# Minibinder design against a CENP-V/GFA domain-containing protein

The target was a CENP-V/GFA domain-containing protein from Pseudomonadota.

Target sequence: MNIPFSGGCACGSVRYTVVREPIAMINCHCRDCQLSSGAPFASGIIVKTADLEIMGTPKTYAVRASSGGLTTRSFCPDCGTPLFTQSEAYSQVTSIRFPSLDDISDFKPTLDIYTASGQKWVCLDQTIPHFPQSPQQPNERDA

Starting binder: GEEEFRREFRRQLFDFLDNDSDFAEFLAEVRGDPKRLRLFQEFLAEIFAELQGNRDDDDRRRRR

In silico complex, binder last:
Amino acid sequence: MNIPFSGGCACGSVRYTVVREPIAMINCHCRDCQLSSGAPFASGIIVKTADLEIMGTPKTYAVRASSGGLTTRSFCPDCGTPLFTQSEAYSQVTSIRFPSLDDISDFKPTLDIYTASGQKWVCLDQTIPHFPQSPQQPNERDA
Amino acid sequence: GEEEFRREFRRQLFDFLDNDSDFAEFLAEVRGDPKRLRLFQEFLAEIFAELQGNRDDDDRRRRR
């Protein structure tokens, strides 16, 4: 992937540039991801929020995650293209919806999560690690 | 032990996320160490699920 990289919505009203390497590229198969993306899974690029420069004004819609924290979905108000997701729990990072990339050939996911919720007709790349659900084994200690 | 290592890695990861610094060396160390790579993947899964507004855990309800 060339740095910086850029993308935007289908109509061009909202664009962005990322000035450093992404943190990760992930597929999420959970039901919320299927609904919010309109696809069998959501594919996203995690970047530091400080590395993301946005031109134009996306529209937002907030939902509440199971943690109780607010998750904000950003999309183009003119064409509807889904662009970003952010959470108040991890404001340091932003997820970019993969299809908004100008050069989509650089998307190479390294992790599949919530695969137990995935559509059974979706074939996983067996060379990529996956978590059926949450990966935290002794997360009970966090109580 | 393992728990101390996990806690230290989490601290390093969130220090990186909270600061505006170049992390190329951090990522290289992660890729070169299977224990760090696994922890990185676990924390990424937690972070990404939260970024997506995941509610499947709540419906599954462990067992609350």

All structures and binding outcomes here were computed, not observed in experiments.

## 1. Binder position 20

With glutamate in place of Asp20, the design ranked level with the start, which remained the incumbent. The longer side chain formed a salt bridge with target Arg20, which aspartate had only brushed, but this brought no evident gain.

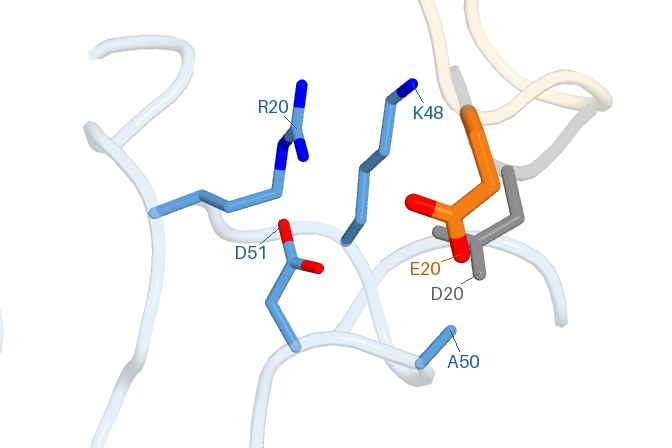
Glutamate replacing Asp20 near target Arg20 and Lys48, with the old side chain gray, the new one orange and target residues blue. Only one of the repeated predictions is pictured each time, with dashes for its possible hydrogen bonds; the text counts only contacts that most of the models share.

## 2. Binder positions 16, 22 and 40

Isoleucine in place of Phe16, proline in place of Asp22 and glutamate in place of Phe40 ranked lower. Ile16 kept the backbone hydrogen bond to target Lys48 but lost the ring's packing against it. Neither Pro22 nor Glu40 made lasting contact. Losing aromatic surface may have hurt, though no substitution was isolated.

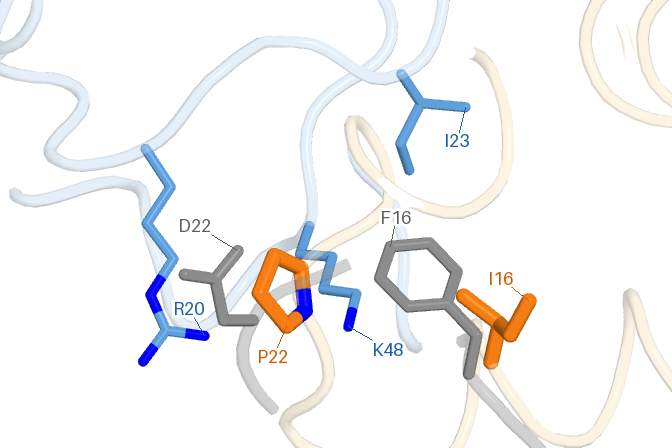
Isoleucine replacing Phe16 and proline replacing Asp22, with target Arg20, Ile23 and Lys48.

## 3. Binder positions 16, 19 and 51

Aspartate in place of Phe16, tryptophan in place of Asn19 and aspartate in place of Leu51 ranked far lower. The binder could not be placed reliably, so its new contacts were unknown. Leu51 had nestled against target Gln86, Ser87, Val93 and Ser95, and burying a charge there is one plausible cause.

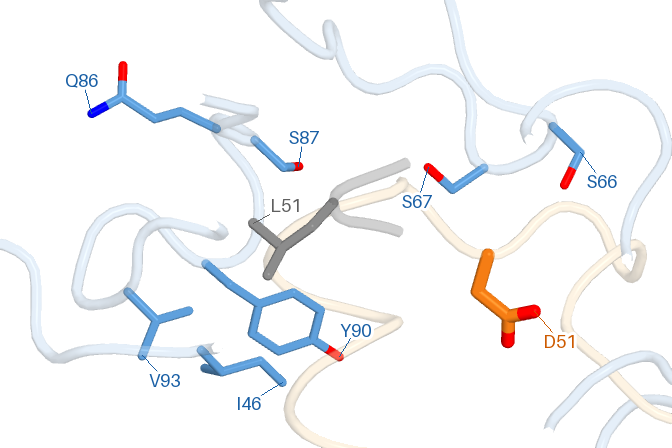
Aspartate replacing Leu51, laid onto the earlier pose near target Gln86, Ser87 and Val93.

## 4. Binder position 17

Alanine in place of Leu17 lowered the ranking. Leucine had reached from the first helix to target Ile23, Gln92 and Val93, whereas alanine only grazed target Lys48. Binder Phe16 and Asn19 also lost hydrogen bonds to Lys48, as did Asp18 to Gln92, suggesting that leucine's bulk steadied the whole segment.

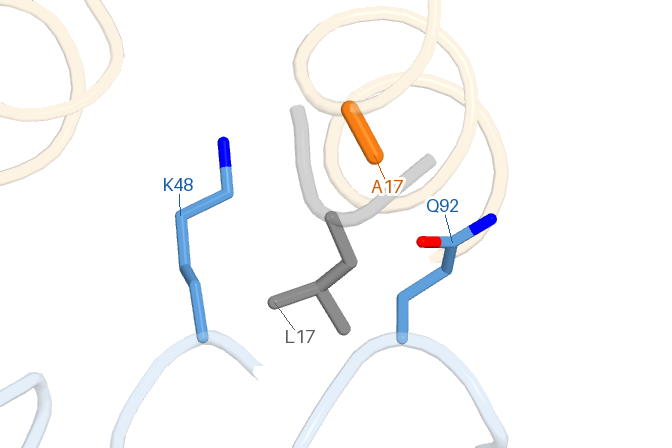
Alanine replacing Leu17, with the old binder laid onto the new pose near target Lys48 and Gln92.

## 5. Binder position 52

Threonine in place of Gln52 left the ranking about unchanged, and the incumbent stayed. The shorter residue still lay against target Cys33 but gave up hydrogen bonds to target Thr85 and Ser95, which apparently contributed little.

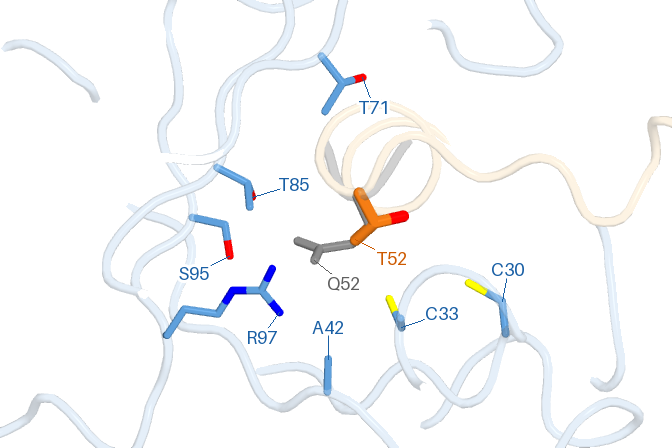
Threonine replacing Gln52 near target Cys33, Thr85 and Ser95.

## 6. Binder position 54

Valine in place of Asn54 ranked higher and became the incumbent. This loop residue kept its backbone hydrogen bonds to target Ser66 and now also rested against target Cys30 and Tyr114. A compact nonpolar side chain probably suited that sulfur and aromatic surface better than an amide. Binder Leu51 also gained contact with target Ile46.

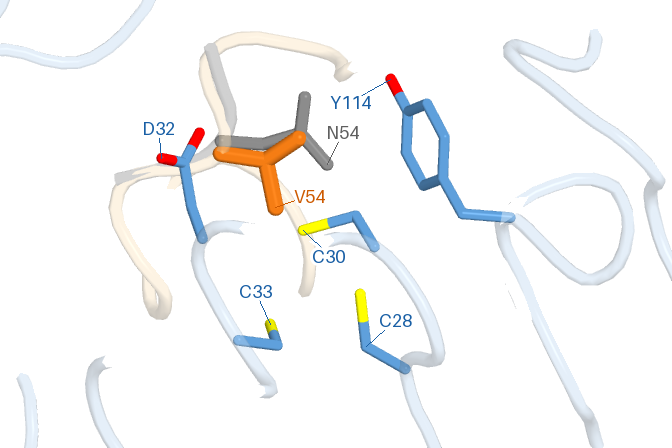
Valine replacing Asn54 near target Cys30 and Tyr114.

## 7. Binder positions 46, 49 and 54

Aspartate in place of Glu46, glycine in place of Ala49 and glycine in place of Val54 ranked far below the incumbent. Asp46 lost the hydrogen bond to target Tyr90, and Gly54 lost both valine's packing and the bonds to target Ser66. Ala49 had made little contact, but glycine there may have weakened the third helix.

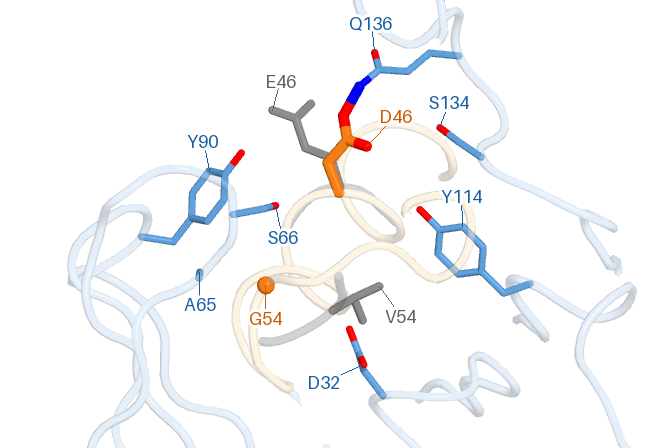
Glycine replacing Val54 and aspartate replacing Glu46, with target Ser66, Tyr90 and Tyr114.

## 8. Binder positions 17, 20 and 47

The design with methionine in place of Leu17, serine in place of Asp20 and phenylalanine in place of Ile47 ranked much lower. Met17 traded target Ile23 for Gln92, and Ser20 made only a backbone hydrogen bond to target Arg20, where the incumbent's aspartate formed a salt bridge. Phe47 still met target Tyr90, while binder Val54 lost a bond to target Ser66. These modest shifts did not clearly explain so large a drop.

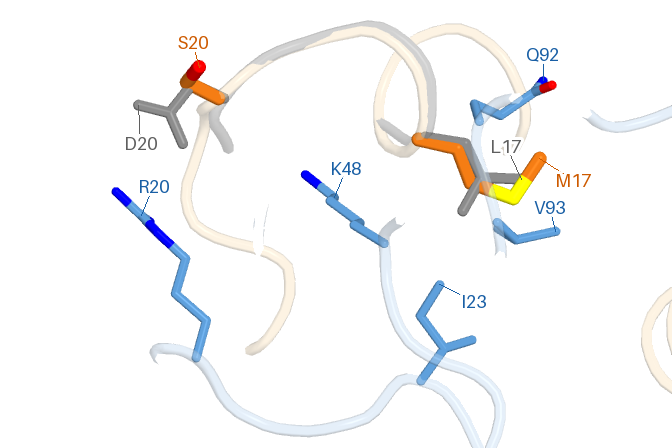
Methionine replacing Leu17 and serine replacing Asp20, with target Arg20, Ile23, Gln92 and Val93.

## 9. Binder positions 23, 47 and 55

Histidine in place of Phe23, methionine in place of Ile47 and aspartate in place of Arg55 ranked higher, and all were carried forward in the new incumbent. Phenylalanine had simply leaned on target Ile23. Histidine, whose ring is polar, lay against target Arg20 and Lys48 and hydrogen-bonded to Lys48 and the Glu21 backbone.

Flexible Met47 kept contact with target Tyr90 and extended to the nonpolar Ile46 and Val93. Asp55 retained the backbone bond to target Asp32 but lost arginine's packing. Binder Arg31 gained a hydrogen bond to the target Ile23 backbone. The gain could not be assigned to any one substitution.

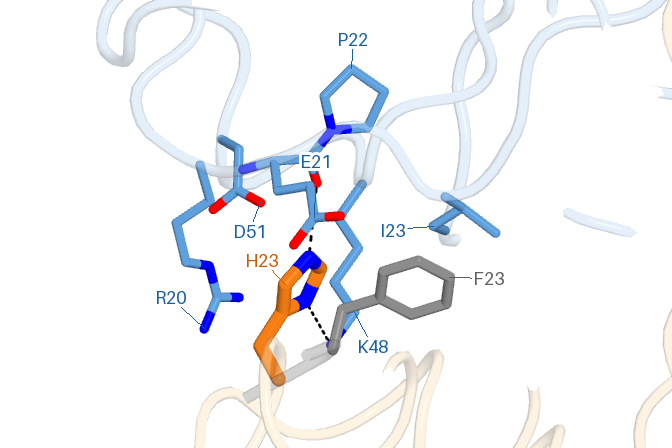
Histidine replacing Phe23 near target Arg20, Glu21, Ile23 and Lys48.

## 10. Binder positions 18, 45 and 59

Asparagine in place of Asp18, glycine in place of Ala45 and glutamate in place of Asp59 ranked lower. Asn18 preserved the hydrogen bond to target Gln92, but Gly45 lacked the methyl group that had fitted against target Phe131 and Pro135. Glu59 lost aspartate's contacts with target Cys30, Arg31 and Ser117.

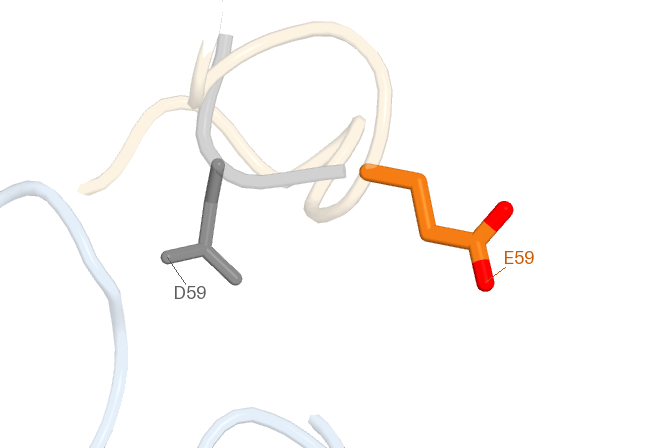
Glutamate replacing Asp59, with the old binder laid onto the new pose and no target residue near enough to draw.

## 11. Binder positions 42, 46 and 50

Glycine in place of Glu42, glutamine in place of Glu46 and asparagine in place of Glu50 brought the ranking down. Gly42 and Gln46 largely lost contact with target Phe131 and Pro135, respectively. The shorter Asn50 kept its backbone bond to target Thr71 but no longer reached Ser67 or Ala89. Thinner contact along the third helix probably accounted for the decline.

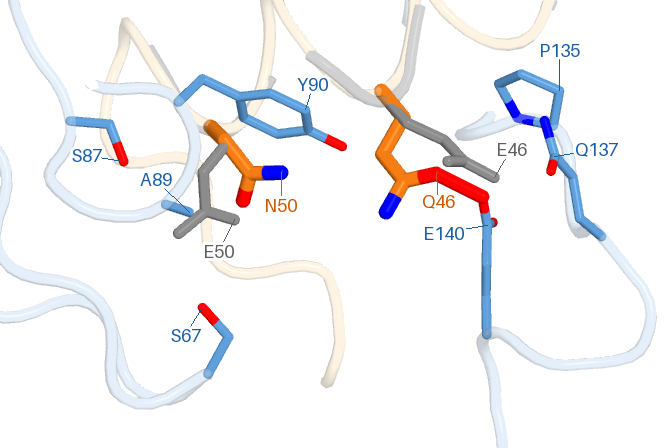
Asparagine replacing Glu50 and glutamine replacing Glu46, with target Ser67, Ala89, Tyr90 and Pro135.

## 12. Binder positions 40, 46 and 63

With lysine in place of Phe40, tyrosine in place of Glu46 and tyrosine in place of Arg63, the design ranked lower. Lys40 lost contact with target Ile23, Tyr63 left target Ser117, and Tyr46 met target Gln137 instead of Pro135. As in trial 2, a charged residue at position 40 accompanied a decline, though neither trial isolated it.

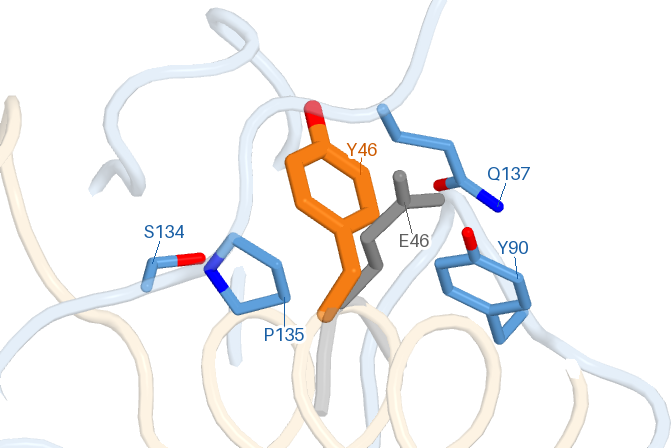
Tyrosine replacing Glu46 near target Pro135 and Gln137.

## 13. Binder position 52

Methionine in place of Gln52 ranked on a par with the incumbent and was not kept. It stayed against target Cys33 and exchanged the hydrogen bond to target Thr85 for packing. Together with trial 5, this suggested that the position did not need a polar side chain.

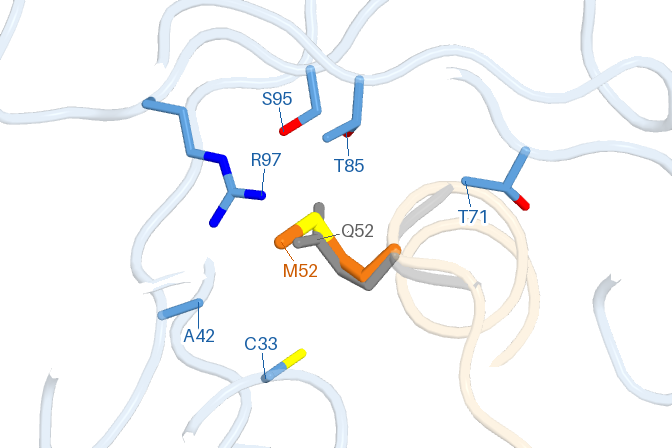
Methionine replacing Gln52 near target Cys33 and Thr85.

## 14. Binder position 59

Glutamate in place of Asp59, this time alone, made no real difference to the ranking, so the incumbent stood. Contact with target Cys30 and hydrogen bonds to target Ser117 and the Arg31 backbone disappeared at no evident cost. The decline in trial 10 therefore more likely involved Asn18 or Gly45.

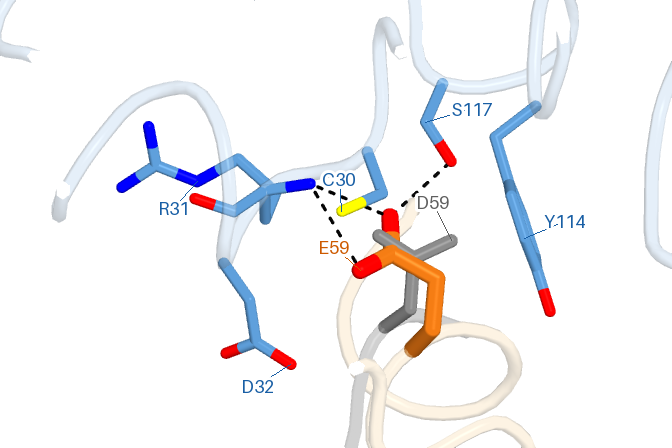
Glutamate replacing Asp59 near target Cys30, Arg31 and Ser117.

## 15. Binder positions 27, 42 and 48

Methionine in place of Leu27, glutamine in place of Glu42 and histidine in place of Phe48 ranked far lower. Phe48 had filled a largely nonpolar patch formed by target Ile26, Cys28, Gly44, Ile46 and Ile113. The smaller, polar histidine retained only Cys28 and Ile113, making it a likely contributor. However, Met27 also left target Glu21, and binder His23 lost target Lys48. Gln42 kept its contact with target Phe131.

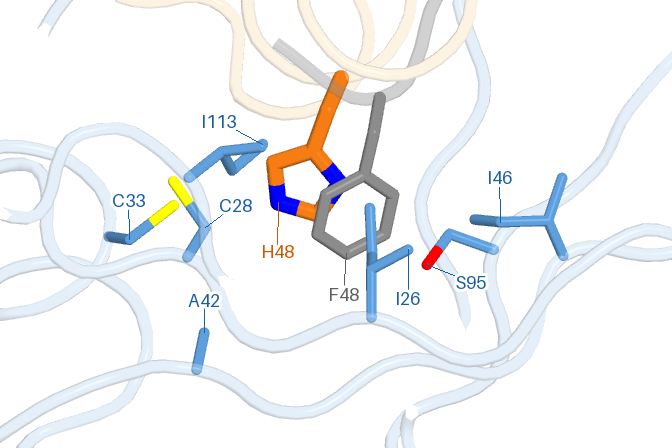
Histidine replacing Phe48 near target Ile26, Cys28, Ile46 and Ile113.

## 16. Binder positions 17, 23 and 44

Isoleucine in place of Leu17, arginine in place of His23 and valine in place of Leu44 ranked below the incumbent. Ile17 and Val44 both broadened their nonpolar contacts. Arg23 formed a salt bridge with target Asp51, but sat near the like charge of target Arg20 and lost histidine's bond to target Lys48. Binder Phe16 also lost its hold on Lys48. Those costs may have outweighed the gains.

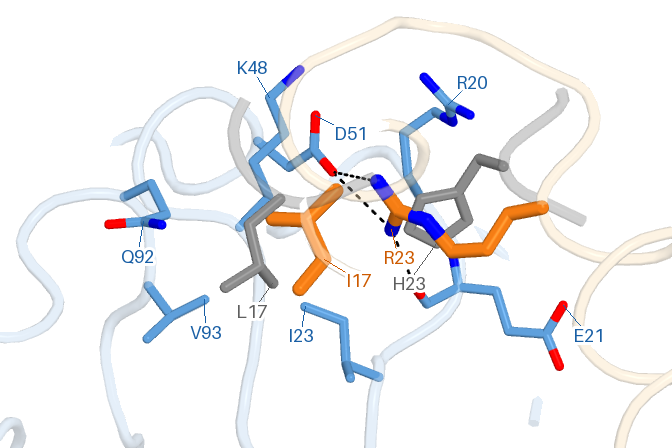
Arginine replacing His23 and isoleucine replacing Leu17, with target Arg20, Lys48, Asp51 and Val93.

## 17. Binder positions 23, 53 and 59

A far lower ranking followed from lysine in place of His23, leucine in place of Gly53 and tyrosine in place of Asp59. Lys23 lost histidine's hydrogen bonds, perhaps repelled by target Arg20 and Lys48, and Tyr59 made no lasting contact. Leu53 gained packing against target Val63, Ala65 and Thr71, but may have strained a loop shape that needed glycine.

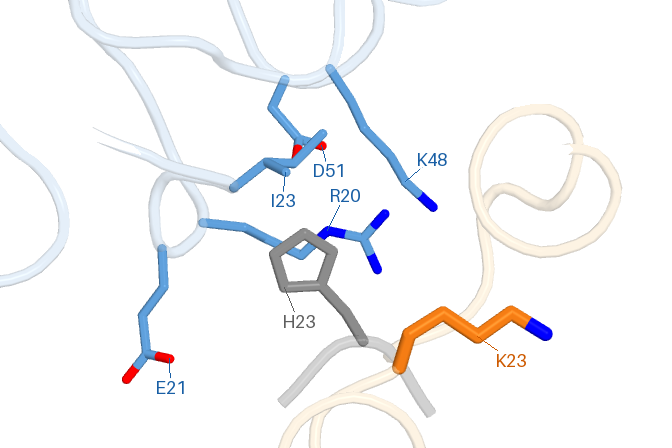
Lysine replacing His23 near target Arg20, Glu21 and Lys48.

## 18. Binder position 51

Tryptophan in place of Leu51 ranked lower. The larger ring reached target Thr71 and hydrogen-bonded to target Ser87, but lost contact with Val93 and the backbone bond to Thr85. Binder Met47 and Phe48 lost target Ile46 and Gly44, respectively, suggesting that the extra bulk crowded its neighbors.

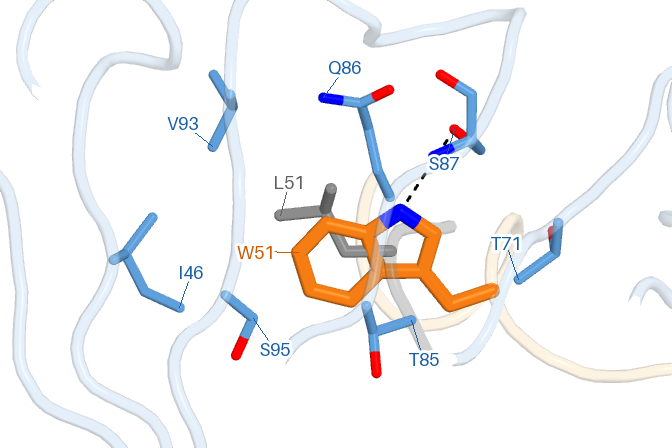
Tryptophan replacing Leu51 near target Thr85, Ser87 and Val93.

## What the predictions favor

The best design came from trial 9 and ranked above the start, with a confidently predicted interface. It carried His23, Met47, Val54 and Asp55.

Final binder: GEEEFRREFRRQLFDFLDNDSDHAEFLAEVRGDPKRLRLFQEFLAEMFAELQGVDDDDDRRRRR

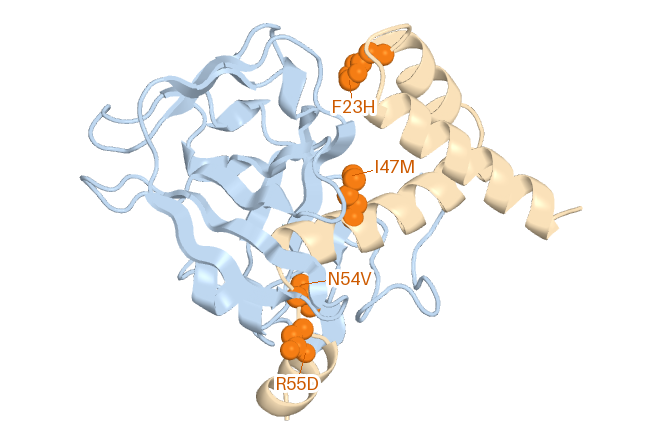
The final complex, with the target pale blue, the binder pale orange and side chains that differ from the start as orange spheres.

The predictions favor a nonpolar core on the binder's third helix: Phe48 against target Ile26, Cys28 and Ile113, and a leucine-sized residue at 51 beside target Ile46 and Val93. The clearest single-substitution evidence supports Leu51 over tryptophan, Leu17 over alanine, and Val54 over asparagine beside target Cys30 and Tyr114.

Grouped substitutions give weaker support for Met47 in that core, a neutral hydrogen-bonding ring at 23 near target Arg20 and Lys48, aromatics at 16 and 40, and glutamate at 50 reaching target Ser67. Position 52 tolerated threonine and methionine, and positions 20 and 59 accepted either acidic residue.

The predictions argue against polar or charged residues in the core, positive charge at 23, extra bulk at 51 and possibly 53, and new glycines in the third helix or at 54. An added salt bridge or hydrogen bond was not by itself enough to improve predicted binding.